The target is a winged helix-turn-helix domain-containing protein from an unclassified Mesorhizobium.

Target sequence: MNVSKVISSIRSKSQKERDTMRARANEALAKGSVEARQLLDALDQYEAEERQQRIDHASSLPRAQLVIEAFKGHPMTENERNVVQALLDNPGLTSTGLSDKLGWGGQIWHKNFGTLCKNRIGSLWPAPYAEERDADFYCGVLADLSADHRWTIKPEAAEGFAALGLRPAKTT

Starting binder sequence: MDLELIVDHLVDMAYGSGVDEDEFKSFMESKKEYYAKNAESDEEAEEVDKYFSKEIEEYLKFF

Computed backbone of the complex, before any changes:
Amino acid sequence: MNVSKVISSIRSKSQKERDTMRARANEALAKGSVEARQLLDALDQYEAEERQQRIDHASSLPRAQLVIEAFKGHPMTENERNVVQALLDNPGLTSTGLSDKLGWGGQIWHKNFGTLCKNRIGSLWPAPYAEERDADFYCGVLADLSADHRWTIKPEAAEGFAALGLRPAKTT
Amino acid sequence: MDLELIVDHLVDMAYGSGVDEDEFKSFMESKKEYYAKNAESDEEAEEVDKYFSKEIEEYLKFF
């Protein structure tokens, strides 16, 4: 394996391709490959640079503007719009409560909201970290979840959605 | 051990992160093993296993 050529190709790979490179490098490292460590270090450096560039971009614009860009670039389906509207209309409900507002059985509102956030995360800002998963909590980029499992939209997200034509209904 | 609160929190974290079916199952099974392993008795470990297994099966229906 020519590790220098592989390292120089990192920037031209997709994220899925880089994930595959990392997995293979971890296997080779477990077998004692010195070149695998070099590749893993290069992957770590690339990912750190990408994260910093995303942070710099997100810091250069108001968060409401990032929401407008993210949802214009990846328009909402009717279902996604209904999911967002339910939260806008009903701050402080559980996922079951929000699901009930949509006429859904169960408690799948947060599954749908998490998916729409995840699909647009590259155009927003970094999601908060969930220690329980050792991974990003994608709903947390646009909403807050309280200790008692109640959801509230972030003010900047609400502002961005309003500019896209989604506004809270008049409620008490 | 309040299993209902624990599972509700874990489901919020997983569903709220847009995981796929395999990721959800893997995550929840891992947590089931963790809580069963750290149970104070064999009876508590069996209760953990039963409760998590039932809840995982129900939540998987939504994928």

All structures and changes in binding described here are computed predictions, not measurements.

Design 1 makes Y15→W/F27→L in the starting binder, our first reference. Predicted affinity decreases. In the reference, Y15 of helix 1 lies against the target's H110 and K111, and F27 of helix 2 against its E132 and R133. The mutant cannot be placed reliably on the target, so contacts cannot tell us whether the larger ring or the lost one is responsible.

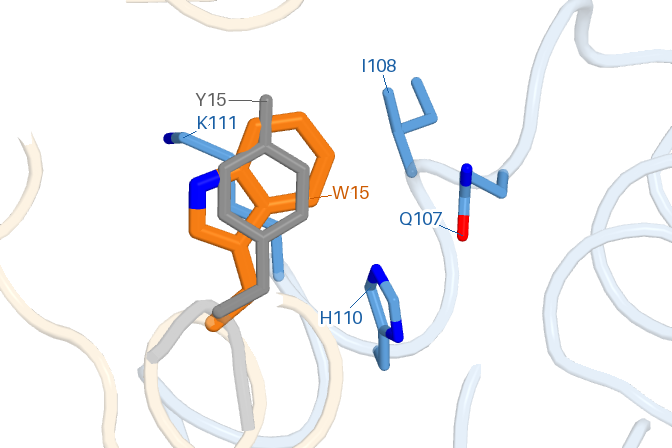
Y15→W beside Q107, I108, H110 and K111, with the old side chain gray, the new one orange and target residues blue. In every panel, a dashed line is a polar contact in that particular model; the text follows the consensus of the predictions, so the two can differ.

Design 2 makes D12→E/Y15→F/F62→Y, and predicted affinity increases. D12 hydrogen-bonds to the target's H110 and H149; the longer E12 instead reaches S95 and W151 and meets Q107. F15 keeps the tyrosine's contacts and adds the target's Q107. In helix 3, Y62 stays against the target's I108 and gains K111, including a backbone hydrogen bond. Broader coverage of this target helix may explain the gain. This becomes the reference.

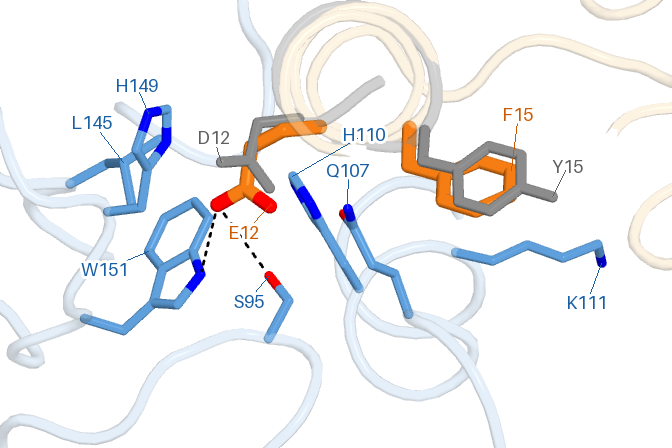
D12→E and Y15→F with the target's S95, Q107, H110, K111, H149 and W151.

Design 3 tries F15→L/S17→Y. Predicted affinity decreases sharply. L15 touches the same target residues as F15, but without a flat ring. Y17, at the end of helix 1, spreads over the target's loop from A130 to F137, giving up the serine's hydrogen bond to the D136 backbone. Binder H9 and E12 also lose hydrogen bonds, so the added bulk may come at the cost of polar fit.

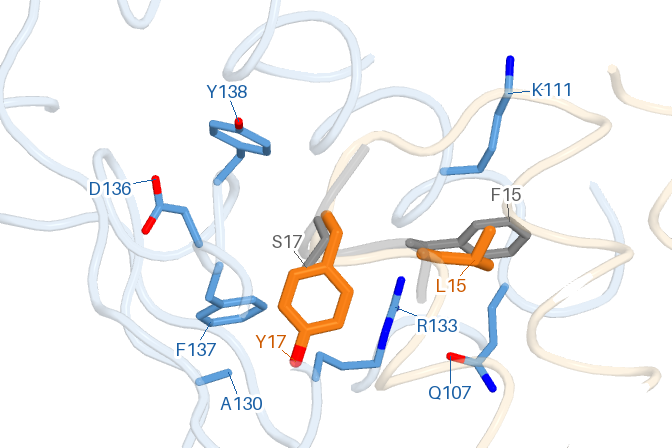
S17→Y and F15→L with the target's Q107, K111, R133, D136 and F137.

With L5→A/G18→A, design 4 shows an increase in predicted affinity. Position 5 has no lasting target contact in either form. In the loop after helix 1, G18 offers a backbone hydrogen bond to the target's K118, whereas A18 nestles against G114, K118 and Y138. A methyl group plausibly fills a small hollow there, though it is not tested alone. Both mutations enter the reference.

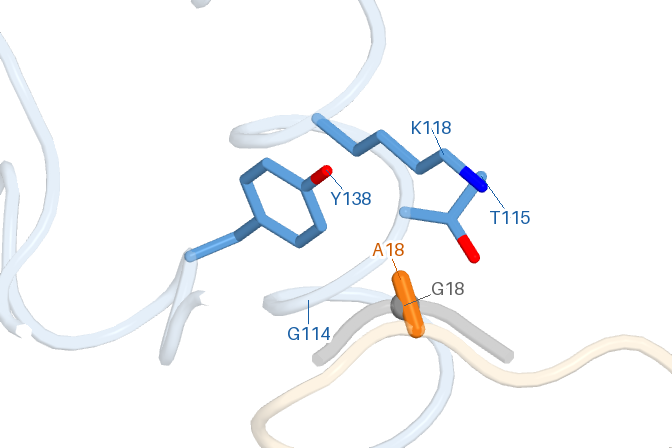
G18→A among the target's G114, T115, K118 and Y138.

Design 5 combines V11→S/F15→Y/Y59→G and brings a large decrease in predicted affinity. S11, in helix 1, replaces nonpolar contact with the target's Q107 by a hydrogen bond, and Y15 keeps the partners of F15. G59 loses everything the tyrosine provides: contact with the target's G106 and I108 and a hydrogen bond to the Q107 backbone. Glycine may also destabilize helix 3.

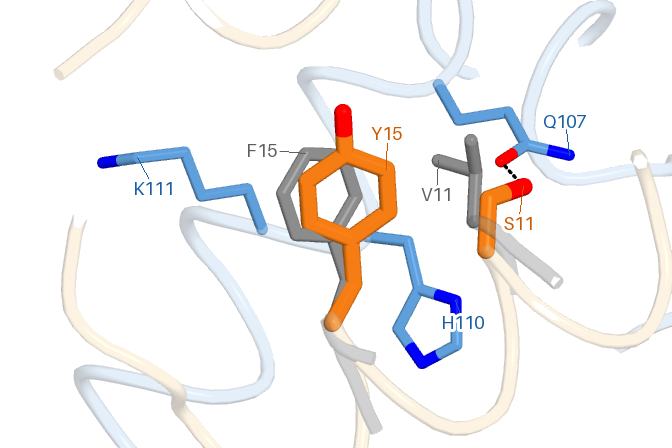
F15→Y and V11→S beside the target's Q107, H110 and K111.

Design 6 carries H9→N/S17→L. Its predicted affinity decreases. H9, in helix 1, hydrogen-bonds to the target's E132, while N9 only grazes H149. L17 rests on the target's A135, but its side chain cannot hydrogen-bond to the D136 backbone. A new salt bridge from binder E12 to target R133 apparently does not compensate.

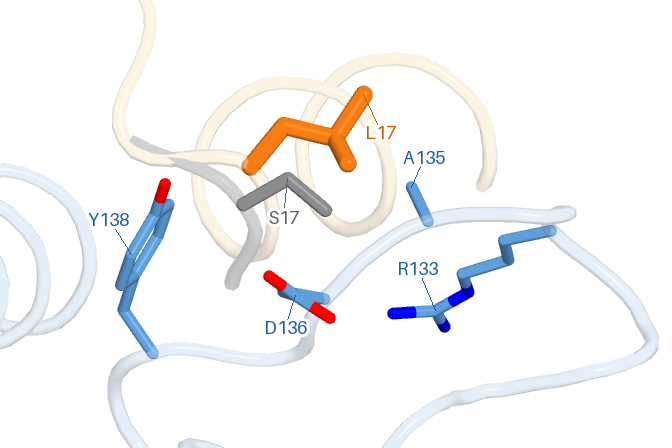
S17→L near the target's R133, A135, D136 and Y138.

For design 7, F15→G/F27→R, predicted affinity decreases steeply. Glycine removes the ring that covers the target's Q107, H110 and K111, and arginine puts a positive charge where F27 meets the target's R133. Either could be costly, but the modelled complex is too uncertain to show new contacts.

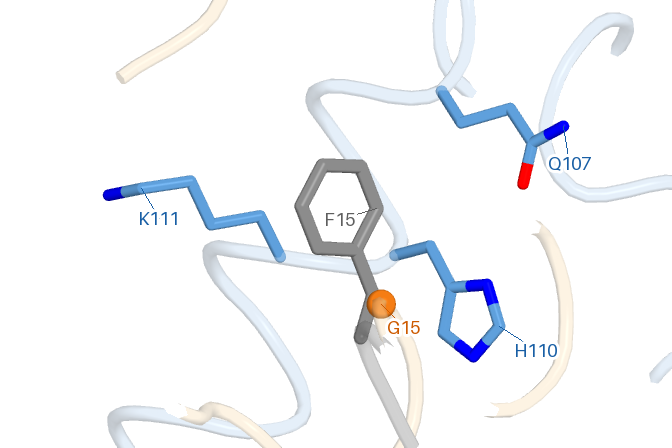
F15→G beside the target's Q107, H110 and K111.

Design 8 introduces E12→D/M13→F/F63→H, and the decrease in predicted affinity is large. D12 hydrogen-bonds to the target's H110 and H149. In helix 1, M13 lies along the target's E132 and R133; the stiffer F13 leaves R133 and reaches A130, F137 and L145. At the binder's tail, H63 trades packing against the target's K111 for a backbone hydrogen bond. Binder D8, V11 and F15 all lose the target's Q107, suggesting that helix 1 has shifted.

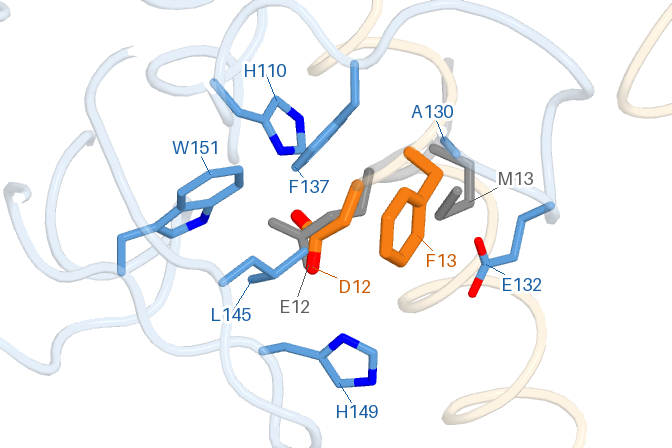
E12→D and M13→F with the target's H110, E132, F137, L145 and H149.

Design 9 makes E12→L/M13→Q/G16→N/F63→M. Predicted affinity decreases greatly. L12 gives up the hydrogen bond to the target's H149, while Q13 keeps the methionine's partners. G16, in helix 1, forms backbone hydrogen bonds with the target's H110 and Y138; N16 retains H110 and touches F137 but loses Y138, perhaps because a side chain prevents close approach. M63 only brushes the target's K111, which binder Y62 also releases.

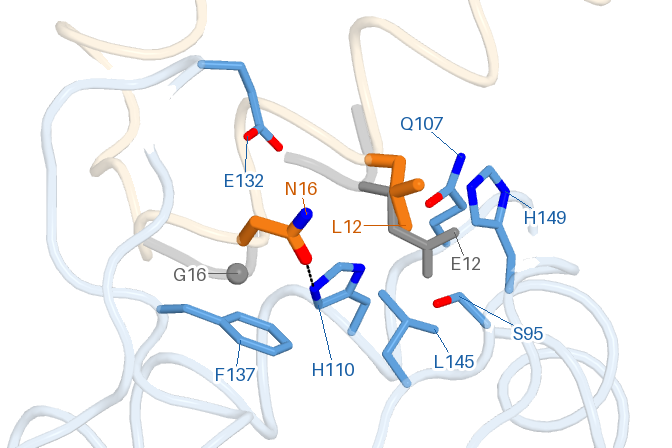
E12→L and G16→N among the target's H110, F137, L145 and H149.

In design 10, M13→F/S17→P/A18→L/F63→Y, predicted affinity decreases by a wide margin. F13 holds the target's R133 but not E132, and Y63 stays on K111. P17 loses the hydrogen bond to the target's D136, and L18 leaves the site that alanine occupies. Binder G16 loses its backbone bonds too. Proline and a larger residue beside it probably distort the end of helix 1.

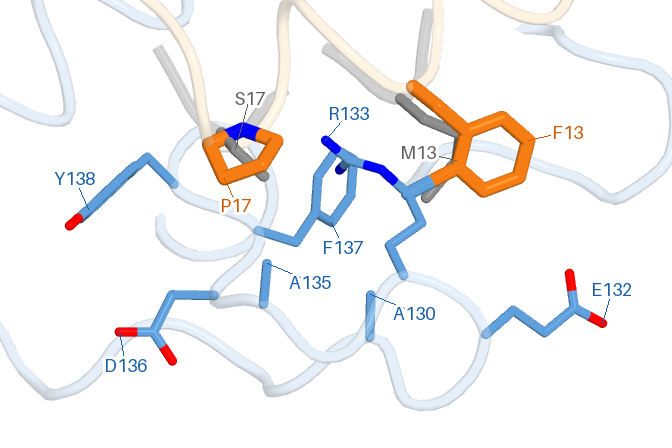
S17→P and M13→F with the target's E132, R133, A135 and D136.

Design 11 tests Y34→F/E58→Y. Predicted affinity increases. Position 34, in helix 2, stays clear of the target. E58, in helix 3, has no lasting contact either, and Y58 only skims the target's G105, G106 and I108. Such light contact does little to explain the gain, which could also arise within the binder. This is the new reference.

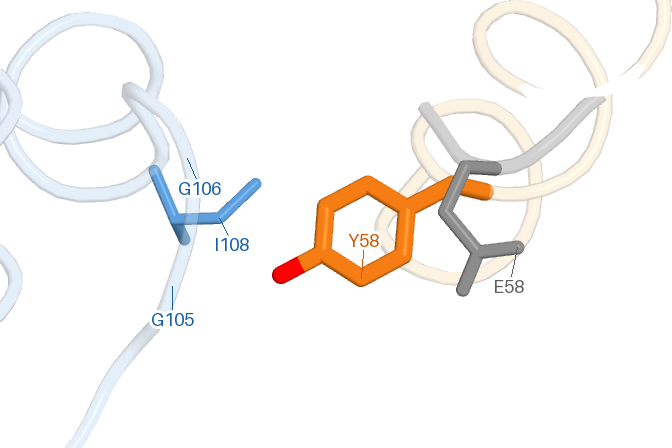
E58→Y near the target's G105, G106 and I108.

A large decrease in predicted affinity follows H9→N/F15→N/G16→W in design 12. N9 again loses the target's E132. N15 hydrogen-bonds to the target's Q107 backbone and still touches H110 and K111, but offers less nonpolar surface. W16 reaches the target's A130, F137 and L145 and keeps the Y138 bond, yet loses the one to H110. Extra contact from a big ring does not rescue this combination.

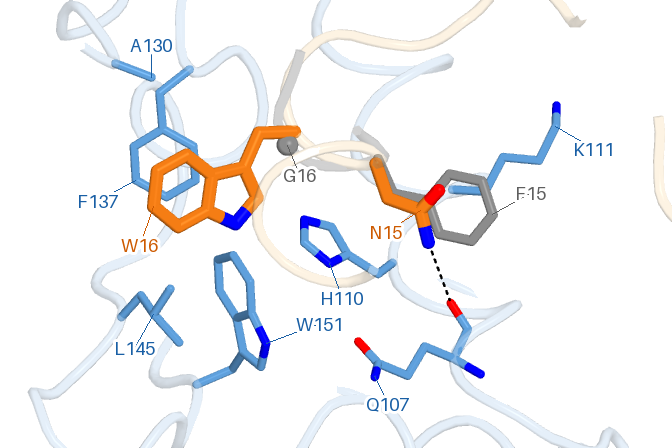
G16→W and F15→N with the target's Q107, H110, K111, F137 and L145.

Design 13 makes V11→I/V19→F/E47→A/E57→D, and predicted affinity increases. I11 rests against the target's Q107 as valine does, with one more carbon. F19, in the loop, lightly touches the target's R133 and A135, which V19 does not. Positions 47 and 57 in helix 3 remain off the interface, and binder H9 loses its bond to the target's E132. Added nonpolar surface may help, but the contacts give no clear cause. All four mutations join the reference.

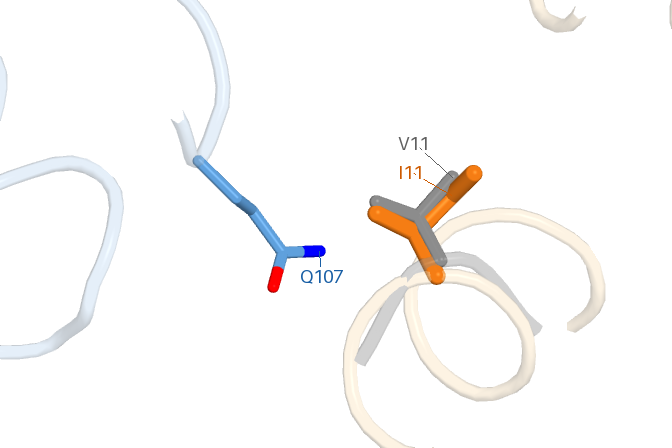
V11→I beside the target's Q107.

Design 14, E23→H/Y59→Q/F63→M, shows a steep decrease in predicted affinity. Position 23, in helix 2, has no steady target contact before or after. Q59 loses the tyrosine's hydrogen bond and packing at the target's Q107 and scarcely reaches I108. M63 keeps the target's K111, but binder Y62 no longer lies against it. Helix 3 seems to need its rings to stay seated.

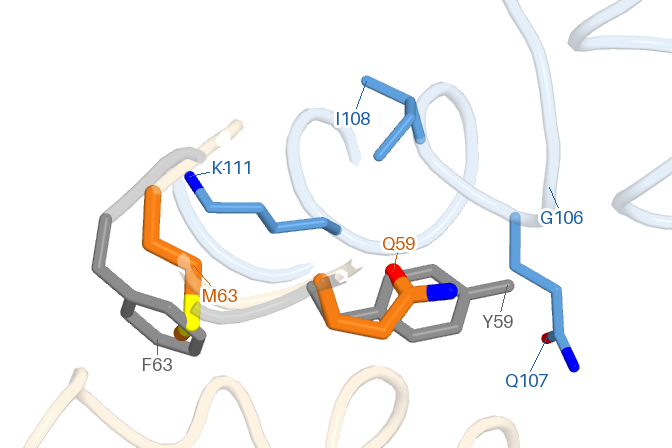
Y59→Q and F63→M with the target's G106, Q107, I108 and K111.

Design 15 brings together G16→L/S17→W/Y59→S. Predicted affinity decreases strongly, and no dependable binding arrangement emerges. In the reference, G16 hydrogen-bonds through its backbone to the target's H110, Y138 and C139, S17 bonds to R133 and D136, and Y59 covers Q107 and I108. The mutations plausibly crowd the first site while emptying the second.

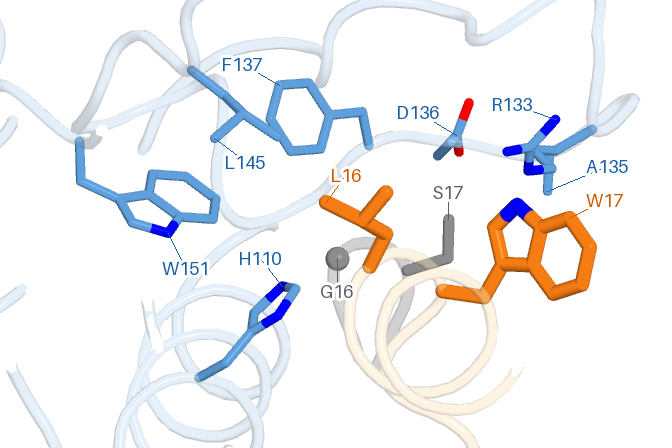
G16→L and S17→W among the target's H110, R133, D136 and F137.

With F19→S/F27→Y in design 16, predicted affinity decreases. S19 turns a glancing contact into a hydrogen bond with the target's R133, and Y27 meets R133 where F27 now has no steady contact. However, binder E12 loses packing against the target's H110 and H149, and G16 loses its bond to C139. Gains at the edge may not repay a looser center.

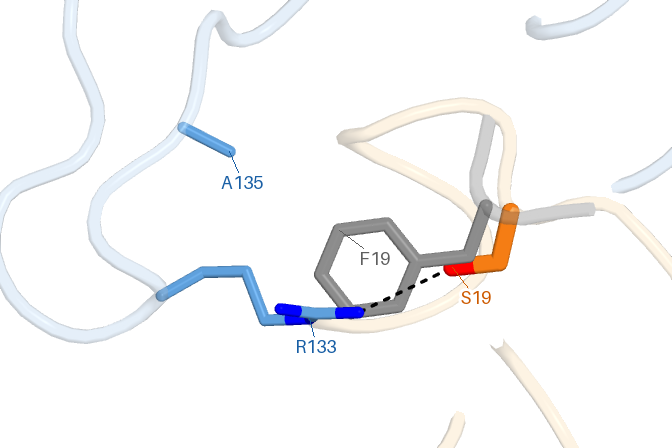
F19→S near the target's R133 and A135.

Design 17 makes F15→Y/F27→I/F63→M. The decrease in predicted affinity is large. Y15 preserves the contacts of F15, and I27 just grazes the target's R133. M63 leaves the target's K111, binder Y62 loses both its packing and its hydrogen bond there, and A18 parts from the target's G114. Y62 slips in every design containing M63, which suggests that F63 supports its neighbor.

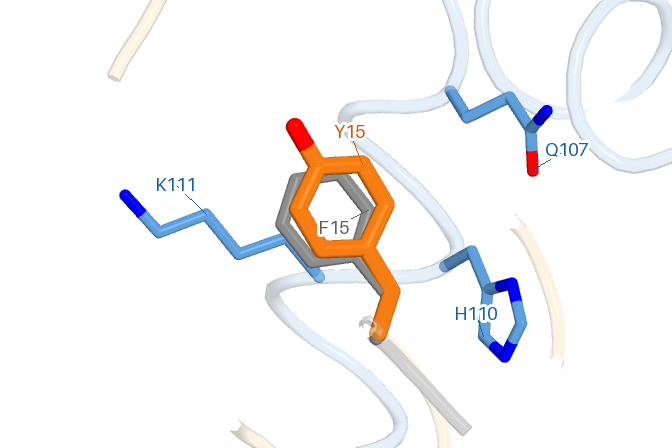
F15→Y beside the target's Q107, H110 and K111.

Design 18 carries I11→K/E23→Y, and predicted affinity decreases sharply. K11 still lies against the target's Q107, and Y23 stays off the interface. Binder E12 gains a hydrogen bond to the target's Q107 but leaves L145, and Y59 loses its packing on Q107. A flexible, charged lysine may organize this patch less well than isoleucine, though these modest shifts do not fully explain the drop.

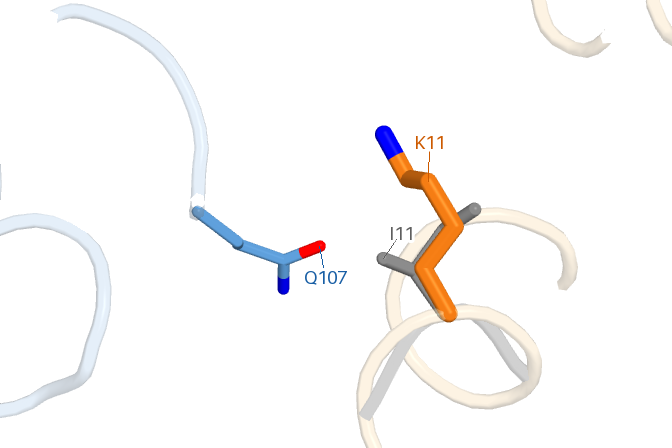
I11→K beside the target's Q107.

The best overall is design 13, which accumulates the mutations of designs 2, 4, 11 and 13. Its modelled interface is confident, and its predicted affinity is far above that of the starting binder.

Final binder sequence: MDLEAIVDHLIEMAFGSAFDEDEFKSFMESKKEFYAKNAESDEEAEAVDKYFSKEIDYYLKYF

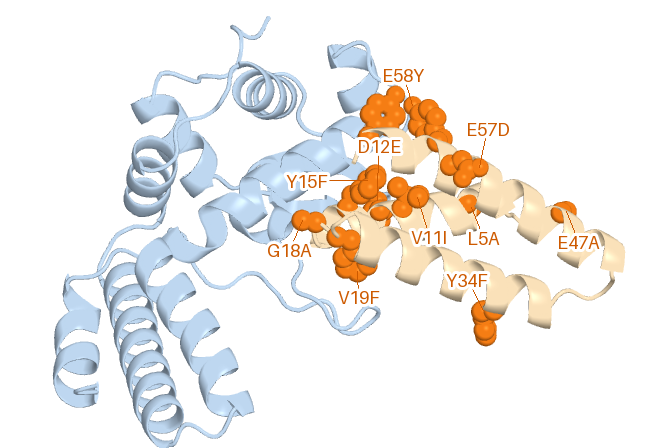
The whole final complex, with the target pale blue, the binder pale orange and side chains that differ from the start as orange spheres.

Since every design changes several residues, the preferences at single positions are inferences. Along helix 1, the predictions favor a branched nonpolar residue at 11 against the target's Q107, glutamate at 12 by H110, L145 and H149, flexible methionine at 13 along E132 and R133, and phenylalanine at 15 across Q107, H110 and K111.

Where that helix ends, they favor small residues. Glycine at 16 lets the backbone bond to the target's H110, Y138 and C139, serine at 17 bonds to R133 and D136, and alanine at 18 fits against G114 and K118. At the binder's C-terminal end they favor aromatics, with Y59, Y62 and F63 covering the target's Q107, I108 and K111.

The changes to avoid, according to these predictions, are bulk at binder positions 16 to 18, proline at 17, a polar or charged residue at 11, and loss of the rings at 15, 59 or 63. New contacts tend not to pay when they come at the expense of this close fit.